An antibody Fv against bacterial acyl carrier protein

The starting design was an antibody Fv modelled against a largely helical, acidic face of bacterial acyl carrier protein. All structures here were computed, and each effect on binding was judged from a predicted interface rather than measured.

Target: MANAITEEAVQKTVYEALPQFGVDEGDITREATFEDLDVDSLDLAELSQIIEDEYGVALKGDDVGKIKTVGDAIDLVVQKGA

Starting design: VH: QVQLQQSRAELARPGASVKMSCKASGYPLTFLELQWVKQRPGQALEWIGYIFPYFELEKNNQKFKDKATLTADKSSSTAYMQLSSLTSDDSAVYYCARGSSKGDYWGQGTTLTVSS VL: DIVLTQSPAILSVTPGDSVSLSCRASQSVGNYLHWYQQRSHESPRLLITYASRRLSGIPSRFSGNGSGTDFTLNINSVETEDFGMYFCQQYDLESGTFGGGTKLEIK

Modelled complex:
């Protein structure tokens, strides 16, 4: 059963996932870029899978190519889940 | 360790099409952000585009939008580039590559010669 | 379209010299600027990504700096294996282009 899709819930999911990729918790903000956090394409694919498993939202296509910051990712998930 | 093995040299006539391959091993192609690069003899590198199968993303340089078509076959772990309407300007070495802050991998290049 | 202009086109030096290679973008590329080395008869290799991040295994004599439109690759104390071509690349998931290259050659 997919969970309710809210900015708060999605942010919690993303903030909890990033340390699994070696990201320091203190560096995580909505304004942080994935490049600054040293999150590579495999990590992004794993994050996308976690989001799909939790919320049923698939991150695919051109909108994904525009994601630069943690906040961009959160906002896209909320947008696609609406 | 990721390896990118490209297909053999091609000889083609003007007006024909060719399809060259880039086989990934040691890492699933699905998760590779794979770029394609052209280099004519003695010339600079030219960016053709990329394909990223997991996210279903691809972009071509506008210069190559009607020349190059990028595809991937996840089951064979092979990416492809098809070049159409060949001219002598298409004679070059073509590379597939994956580079990131965590690793840089290049194919050995495929040489295409277009001659009448 | 983003244009990258590399200068100088040719840089002739003696081993041990320190050099700086320039890459200028026609519009801001943020820090999405990458530096490649290509020795004769070899595939290119990535030296520096995101303007300043040196890849593992790349000697510390290589460094990059800059953001926006003006970027520099520095090579401190050039070694004989450093001669060859150097290319800058603007690249992100939306677009990409290479500069014309700088040839680093022995004086």

Antibody residues are marked HC (heavy chain) or LC (light chain) and numbered sequentially along each chain; unmarked residues belong to the target. HC Phe55 lay against Leu44, Ala45, Ser48 and Val64, with HC Tyr54 alongside. HC Lys102 reached the acidic cluster of Asp38, Asp40 and Asp43, while the light chain met Glu35 and the stretch around Gly65. This design was the initial baseline, and only a predicted improvement replaced a baseline.

The first design was HC Ser101Thr/LC Arg53Ala/LC Asp92Glu. The serine had hydrogen-bonded to Asp38, the arginine had engaged Asp38 and the backbone of Glu35 and Asp36, and the aspartate had paired with Lys68. Incorporating these mutations was predicted to reduce affinity sharply. No reliable pose emerged. Removing a positive charge from an acidic surface may have contributed.

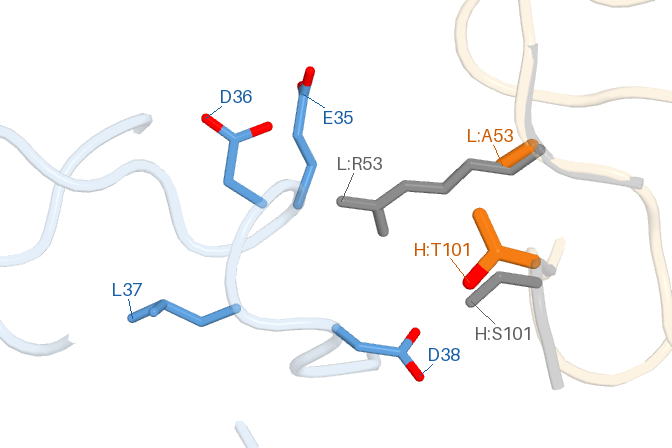
LC Arg53Ala and HC Ser101Thr overlaid on the baseline pose near Glu35, Asp36 and Asp38, with old side chains gray, new ones orange and target residues blue. The close-ups each come from a single predicted structure, whose polar contacts are dashed; the text counts only contacts that most of the models share.

HC Tyr27Gly/Phe52Met/Phe55Arg replaced rings that touched Leu42, Ser41 and the Leu44/Val64 patch, respectively. This variant was a much weaker predicted binder than the baseline. It could not be placed with confidence, plausibly because it gave up aromatic packing and brought a charge to a mostly nonpolar site.

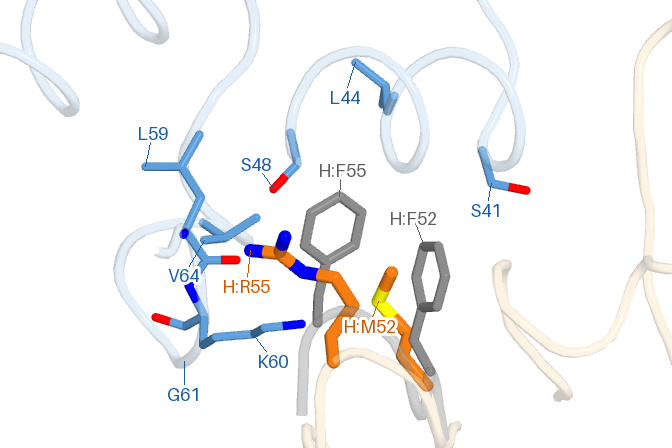
HC Phe55Arg and HC Phe52Met overlaid on the baseline pose near Ser41, Leu44 and Val64.

In LC Arg53Lys/Leu93Trp/Glu94Asp, the original arginine had held Glu35, Asp36 and Asp38, the leucine had touched Gly65, and the glutamate Lys66. Following these mutations, the modelled complex showed improved binding, and the design became the baseline. LC Trp93 covered both Val64 and Gly65, LC Lys53 kept a hydrogen bond to the Glu35 backbone, and LC Asp94 made no lasting contact. Elsewhere, HC Glu33 gained a hydrogen bond to Ser41 and HC Lys59 lost its salt bridge to Asp62. The broad indole may have helped, although its effect was not isolated.

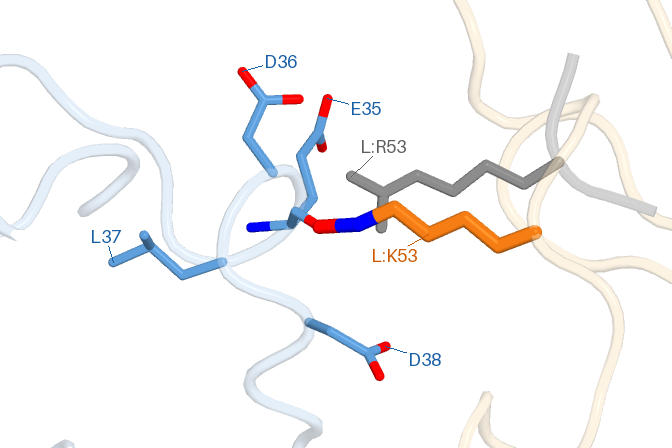
LC Arg53Lys beside Glu35, Asp36 and Asp38.

HC Phe55Trp enlarged the ring resting on Leu44, Ala45, Ser48 and Val64. What this did, in essence, was greatly reduce predicted binding. Tryptophan additionally reached Leu59 and Lys60, but HC Tyr54 and HC Glu56 lost their hold on Lys60, and LC Trp93 left Gly65. The bulkier ring seemed to gain contacts at its neighbours' expense.

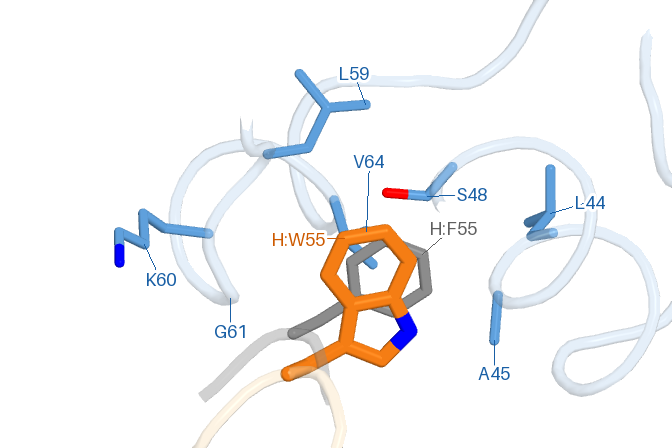
HC Phe55Trp among Leu44, Ser48, Leu59 and Val64.

HC Lys102Met/LC Asn31Tyr/LC Trp93Lys changed the lysine paired with Asp43, the asparagine hydrogen-bonded to Glu35, and the tryptophan over Val64 and Gly65. The computed verdict was a severely impaired binder, with no dependable pose. Taking a charge from the acidic cluster and placing one over nonpolar surface were both plausible causes.

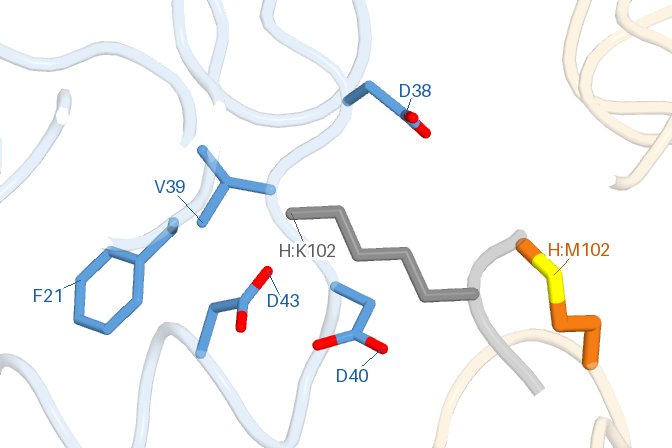
HC Lys102Met overlaid on the baseline pose near Asp38, Asp40 and Asp43.

HC Phe52Leu/HC Phe55Ile/LC Trp93Met exchanged the rings lying on Ser41 and Ala45, on the Leu44/Val64 patch, and on Val64 and Gly65. Incorporating these mutations was expected to lower affinity greatly. The binding geometry became uncertain, which suggested that hydrophobicity alone could not replace aromatic shape at one or more of these sites.

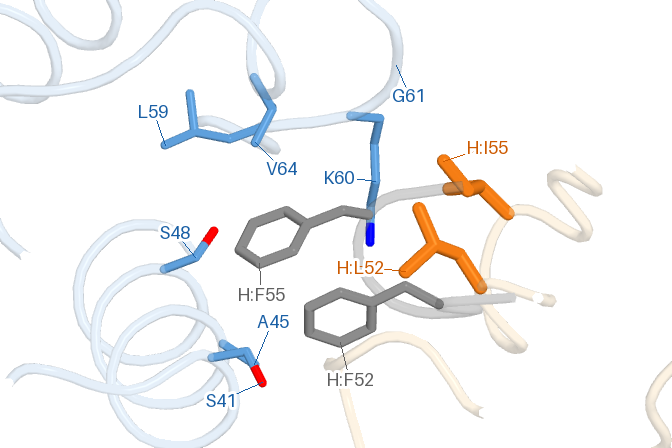
HC Phe55Ile and HC Phe52Leu overlaid on the baseline pose near Ser41, Ala45 and Val64.

HC Gly99Thr added a side chain at a CDR-H3 position with no persistent target contact. This variant was a stronger predicted binder and became the baseline. The threonine made no steady contact either, but HC Phe55 now reached Leu59 and LC Tyr32 hydrogen-bonded to Lys68. The benefit was presumably indirect, perhaps from a less flexible loop.

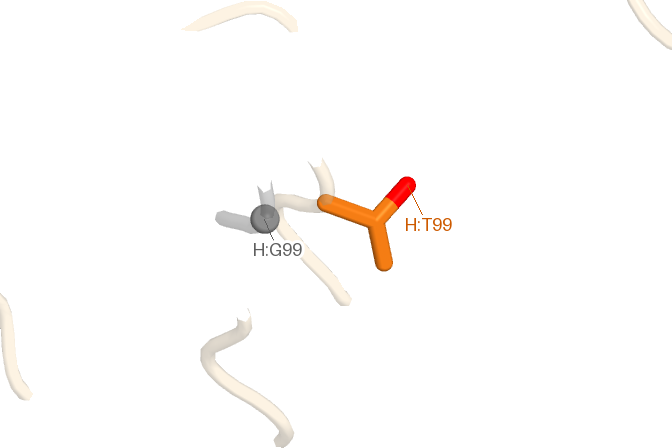
HC Gly99Thr, with no target residue near enough to draw.

In HC Tyr27Asn/Tyr54Val/Phe55Thr, the first tyrosine had contacted Leu42 and Glu46, the second Ala45, Ser48, Gln49 and Lys60, and the phenylalanine its nonpolar patch. Following these mutations, the complex showed badly impaired binding in the prediction. No trustworthy pose remained; the smaller side chains probably left too much helical surface uncovered.

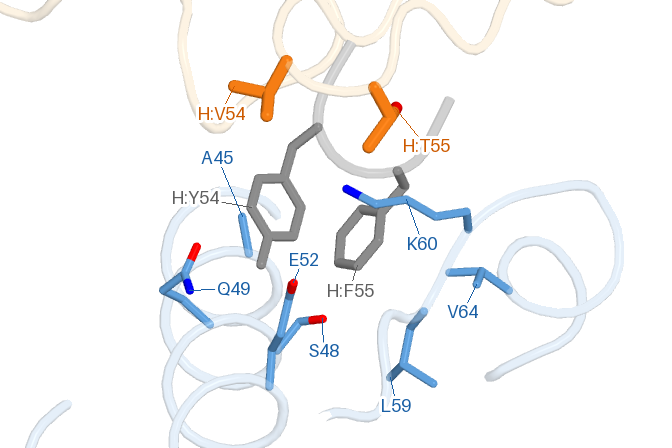
HC Phe55Thr and HC Tyr54Val overlaid on the baseline pose near Ala45, Ser48 and Gln49.

HC Gly103Ala altered another CDR-H3 glycine that had no stable contact with the target. What it did was leave predicted binding about as it was, so it was not kept. The alanine also stayed clear of the target, and its methyl group was apparently tolerated.

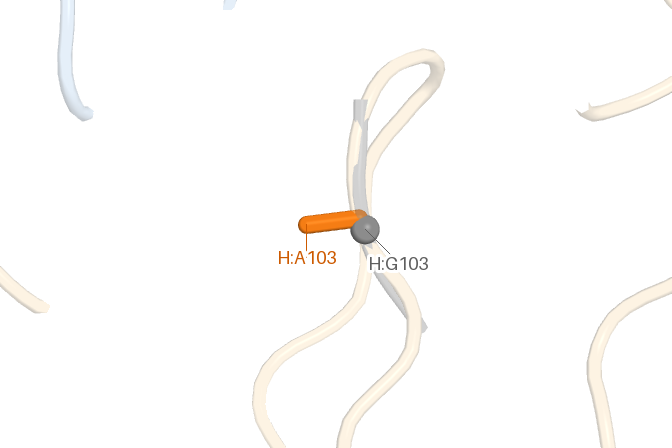
HC Gly103Ala, with no target residue near enough to draw.

HC Tyr27Ala/Leu57Trp/Ser101Phe replaced the tyrosine at Leu42 and Glu46, the leucine on Gly61, and the serine bonded to Asp38. The predicted verdict was a much poorer binder. HC Trp57 spread over Gly61, Val64 and Gly65, and HC Phe101 over Asp38, Val39 and Asp40. However, HC Ala27 lost touch with the target, and HC Tyr54 lost its backbone hydrogen bond to Lys60. Those losses, or crowding by the new rings, may have outweighed the added packing.

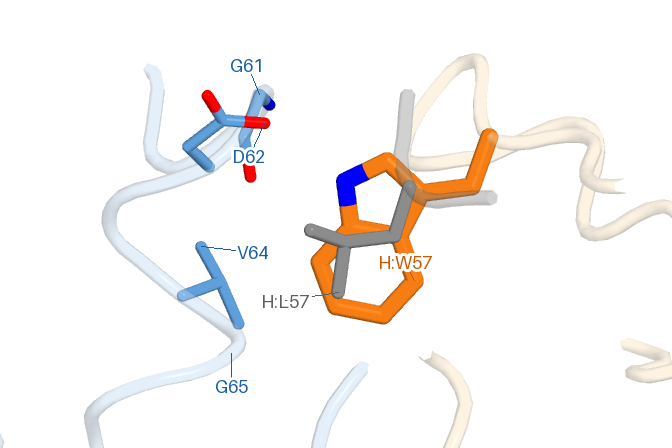
HC Leu57Trp beside Gly61, Val64 and Gly65.

HC Phe55Trp was then tried on the baseline containing HC Thr99, where the phenylalanine already reached Leu59. Incorporating it was predicted to cut affinity steeply. The tryptophan lost Leu44 and the backbone hydrogen bond to Gly61, and its neighbours again released Lys60. Similar results in two backgrounds suggested that the site fitted phenylalanine closely.

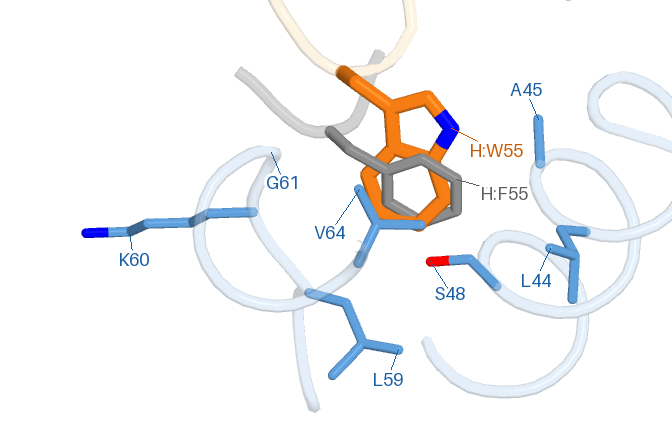
HC Phe55Trp among Leu44, Lys60, Gly61 and Val64.

In HC Leu57Asn/LC Asn31Met/LC Asp92Glu, the leucine had rested on Gly61, the asparagine had only grazed Glu35, and the aspartate by now had no steady partner. This variant was a weaker predicted binder than the baseline. HC Asn57 still touched Gly61, LC Met31 lay against Glu35, and LC Glu92 formed a salt bridge with Lys68. These contacts did not explain the decline.

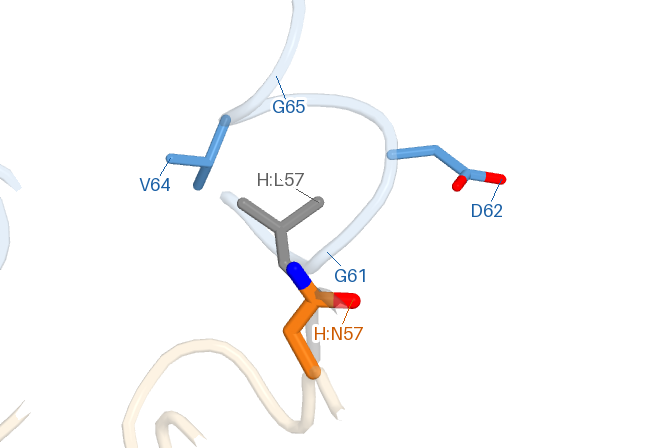
HC Leu57Asn beside Gly61, Asp62 and Val64.

HC Glu56Trp replaced a glutamate lying against Lys60. Following this mutation, the modelled complex showed essentially unchanged binding, and the baseline stood. Tryptophan leaned on the same lysine, implying that a negative charge was not needed there.

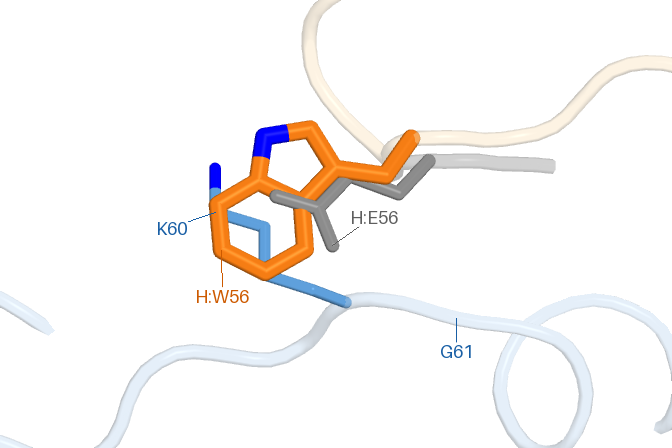
HC Glu56Trp beside Lys60 and Gly61.

HC Tyr27Ile/Arg98Lys/Ser101Ile changed the tyrosine at Leu42 and Glu46, an arginine paired with Asp40, and the serine bonded to Asp38. What the combination did was boost predicted binding, making it the baseline. HC Ile27 kept Leu42, HC Lys98 kept the salt bridge, and HC Ile101 lay against Asp38, while HC Lys102 shifted its packing from Asp38 to Asp43. Compact nonpolar contacts may have repaid the lost hydrogen bonds, but no single mutation could be credited.

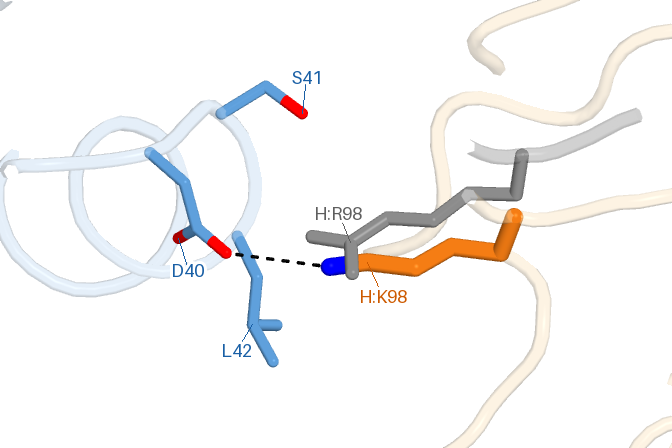
HC Arg98Lys beside Asp40, Ser41 and Leu42.

HC Phe55Tyr/HC Lys102Ser/LC Trp93Val altered the ring on the nonpolar patch, the lysine in the acidic cluster, and the indole over Val64 and Gly65. The computed verdict was a greatly impaired binder. HC Tyr55 hydrogen-bonded to Ser48 and the backbone of Leu44 and Ala45, and HC Ser102 to Asp40, but the Asp43 salt bridge was gone and LC Val93 made no lasting contact. The new hydrogen bonds apparently could not replace the lost charge pairing and packing.

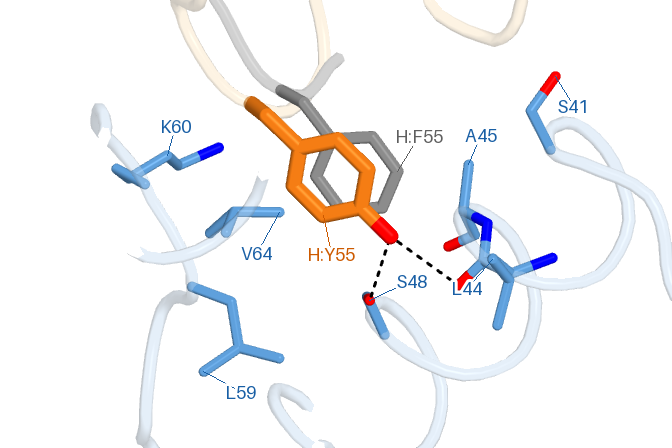
HC Phe55Tyr among Leu44, Ala45 and Ser48.

HC Lys98Val removed the lysine paired with Asp40. Incorporating it was predicted to make little difference to affinity, and the lysine stayed. Valine found no steady partner, so this salt bridge seemed to contribute little overall.

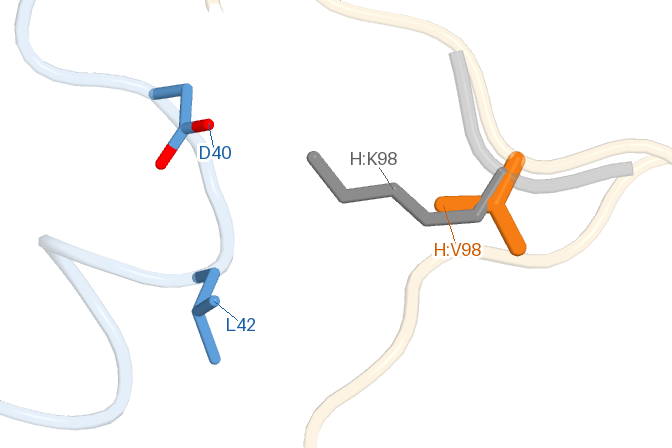
HC Lys98Val near Asp40 and Leu42.

In HC Tyr54Lys/Glu56Leu/Lys98Tyr, the tyrosine had lain along Ala45, Ser48 and Gln49, the glutamate against Lys60, and the lysine opposite Asp40. This variant was predicted to bind about as well as the baseline and was not adopted. HC Lys54 preserved the packing and the backbone hydrogen bond to Lys60 while adding a salt bridge to Glu52. HC Leu56 still touched Lys60, and HC Tyr98 engaged Asp40 and Leu42. Different side chains appeared to do comparable work.

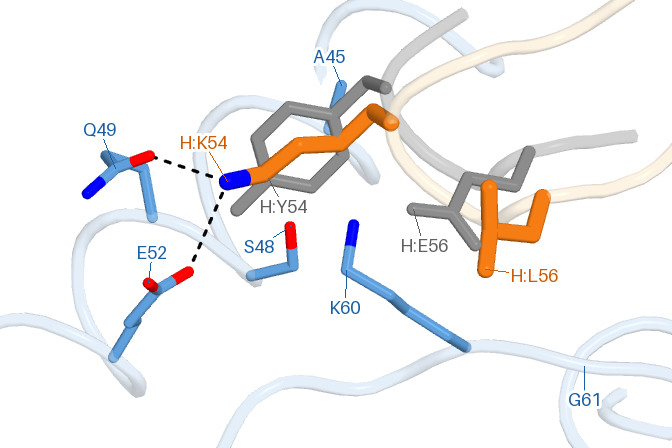
HC Tyr54Lys and HC Glu56Leu near Gln49, Glu52 and Lys60.

The best design therefore carried HC Tyr27Ile/Arg98Lys/Gly99Thr/Ser101Ile and LC Arg53Lys/Leu93Trp/Glu94Asp. It had a confidently modelled interface and was predicted to bind far better than the starting design.

Final design: VH: QVQLQQSRAELARPGASVKMSCKASGIPLTFLELQWVKQRPGQALEWIGYIFPYFELEKNNQKFKDKATLTADKSSSTAYMQLSSLTSDDSAVYYCAKTSIKGDYWGQGTTLTVSS VL: DIVLTQSPAILSVTPGDSVSLSCRASQSVGNYLHWYQQRSHESPRLLITYASKRLSGIPSRFSGNGSGTDFTLNINSVETEDFGMYFCQQYDWDSGTFGGGTKLEIK

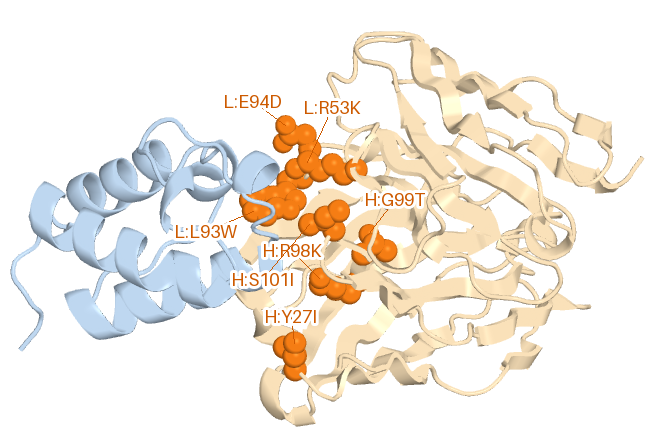
The final complex, with the target pale blue, the antibody pale orange and side chains that differ from the start as orange spheres.

Against this target, the predictions favored phenylalanine at HC 55, seated on Leu44, Ala45, Ser48, Leu59 and Val64, with the backbone hydrogen bonds from HC 54 to Lys60 and from HC 55 to Gly61 intact. They also favored lysine at HC 102 in the acidic cluster, a positive residue at LC 53, aromatic rings at HC 52 and LC 93, and isoleucines at HC 27 and HC 101, although these preferences rested on combined mutations. Threonine at HC 99 helped by itself without a steady target contact, while HC 56 and HC 98 accepted quite different side chains.

The predictions disfavored tryptophan at HC 55, and every combination that replaced that phenylalanine, removed the charge at HC 102 or put a small residue at HC 27 fared much worse. Extra contacts did not rescue a design that had disturbed the central ones.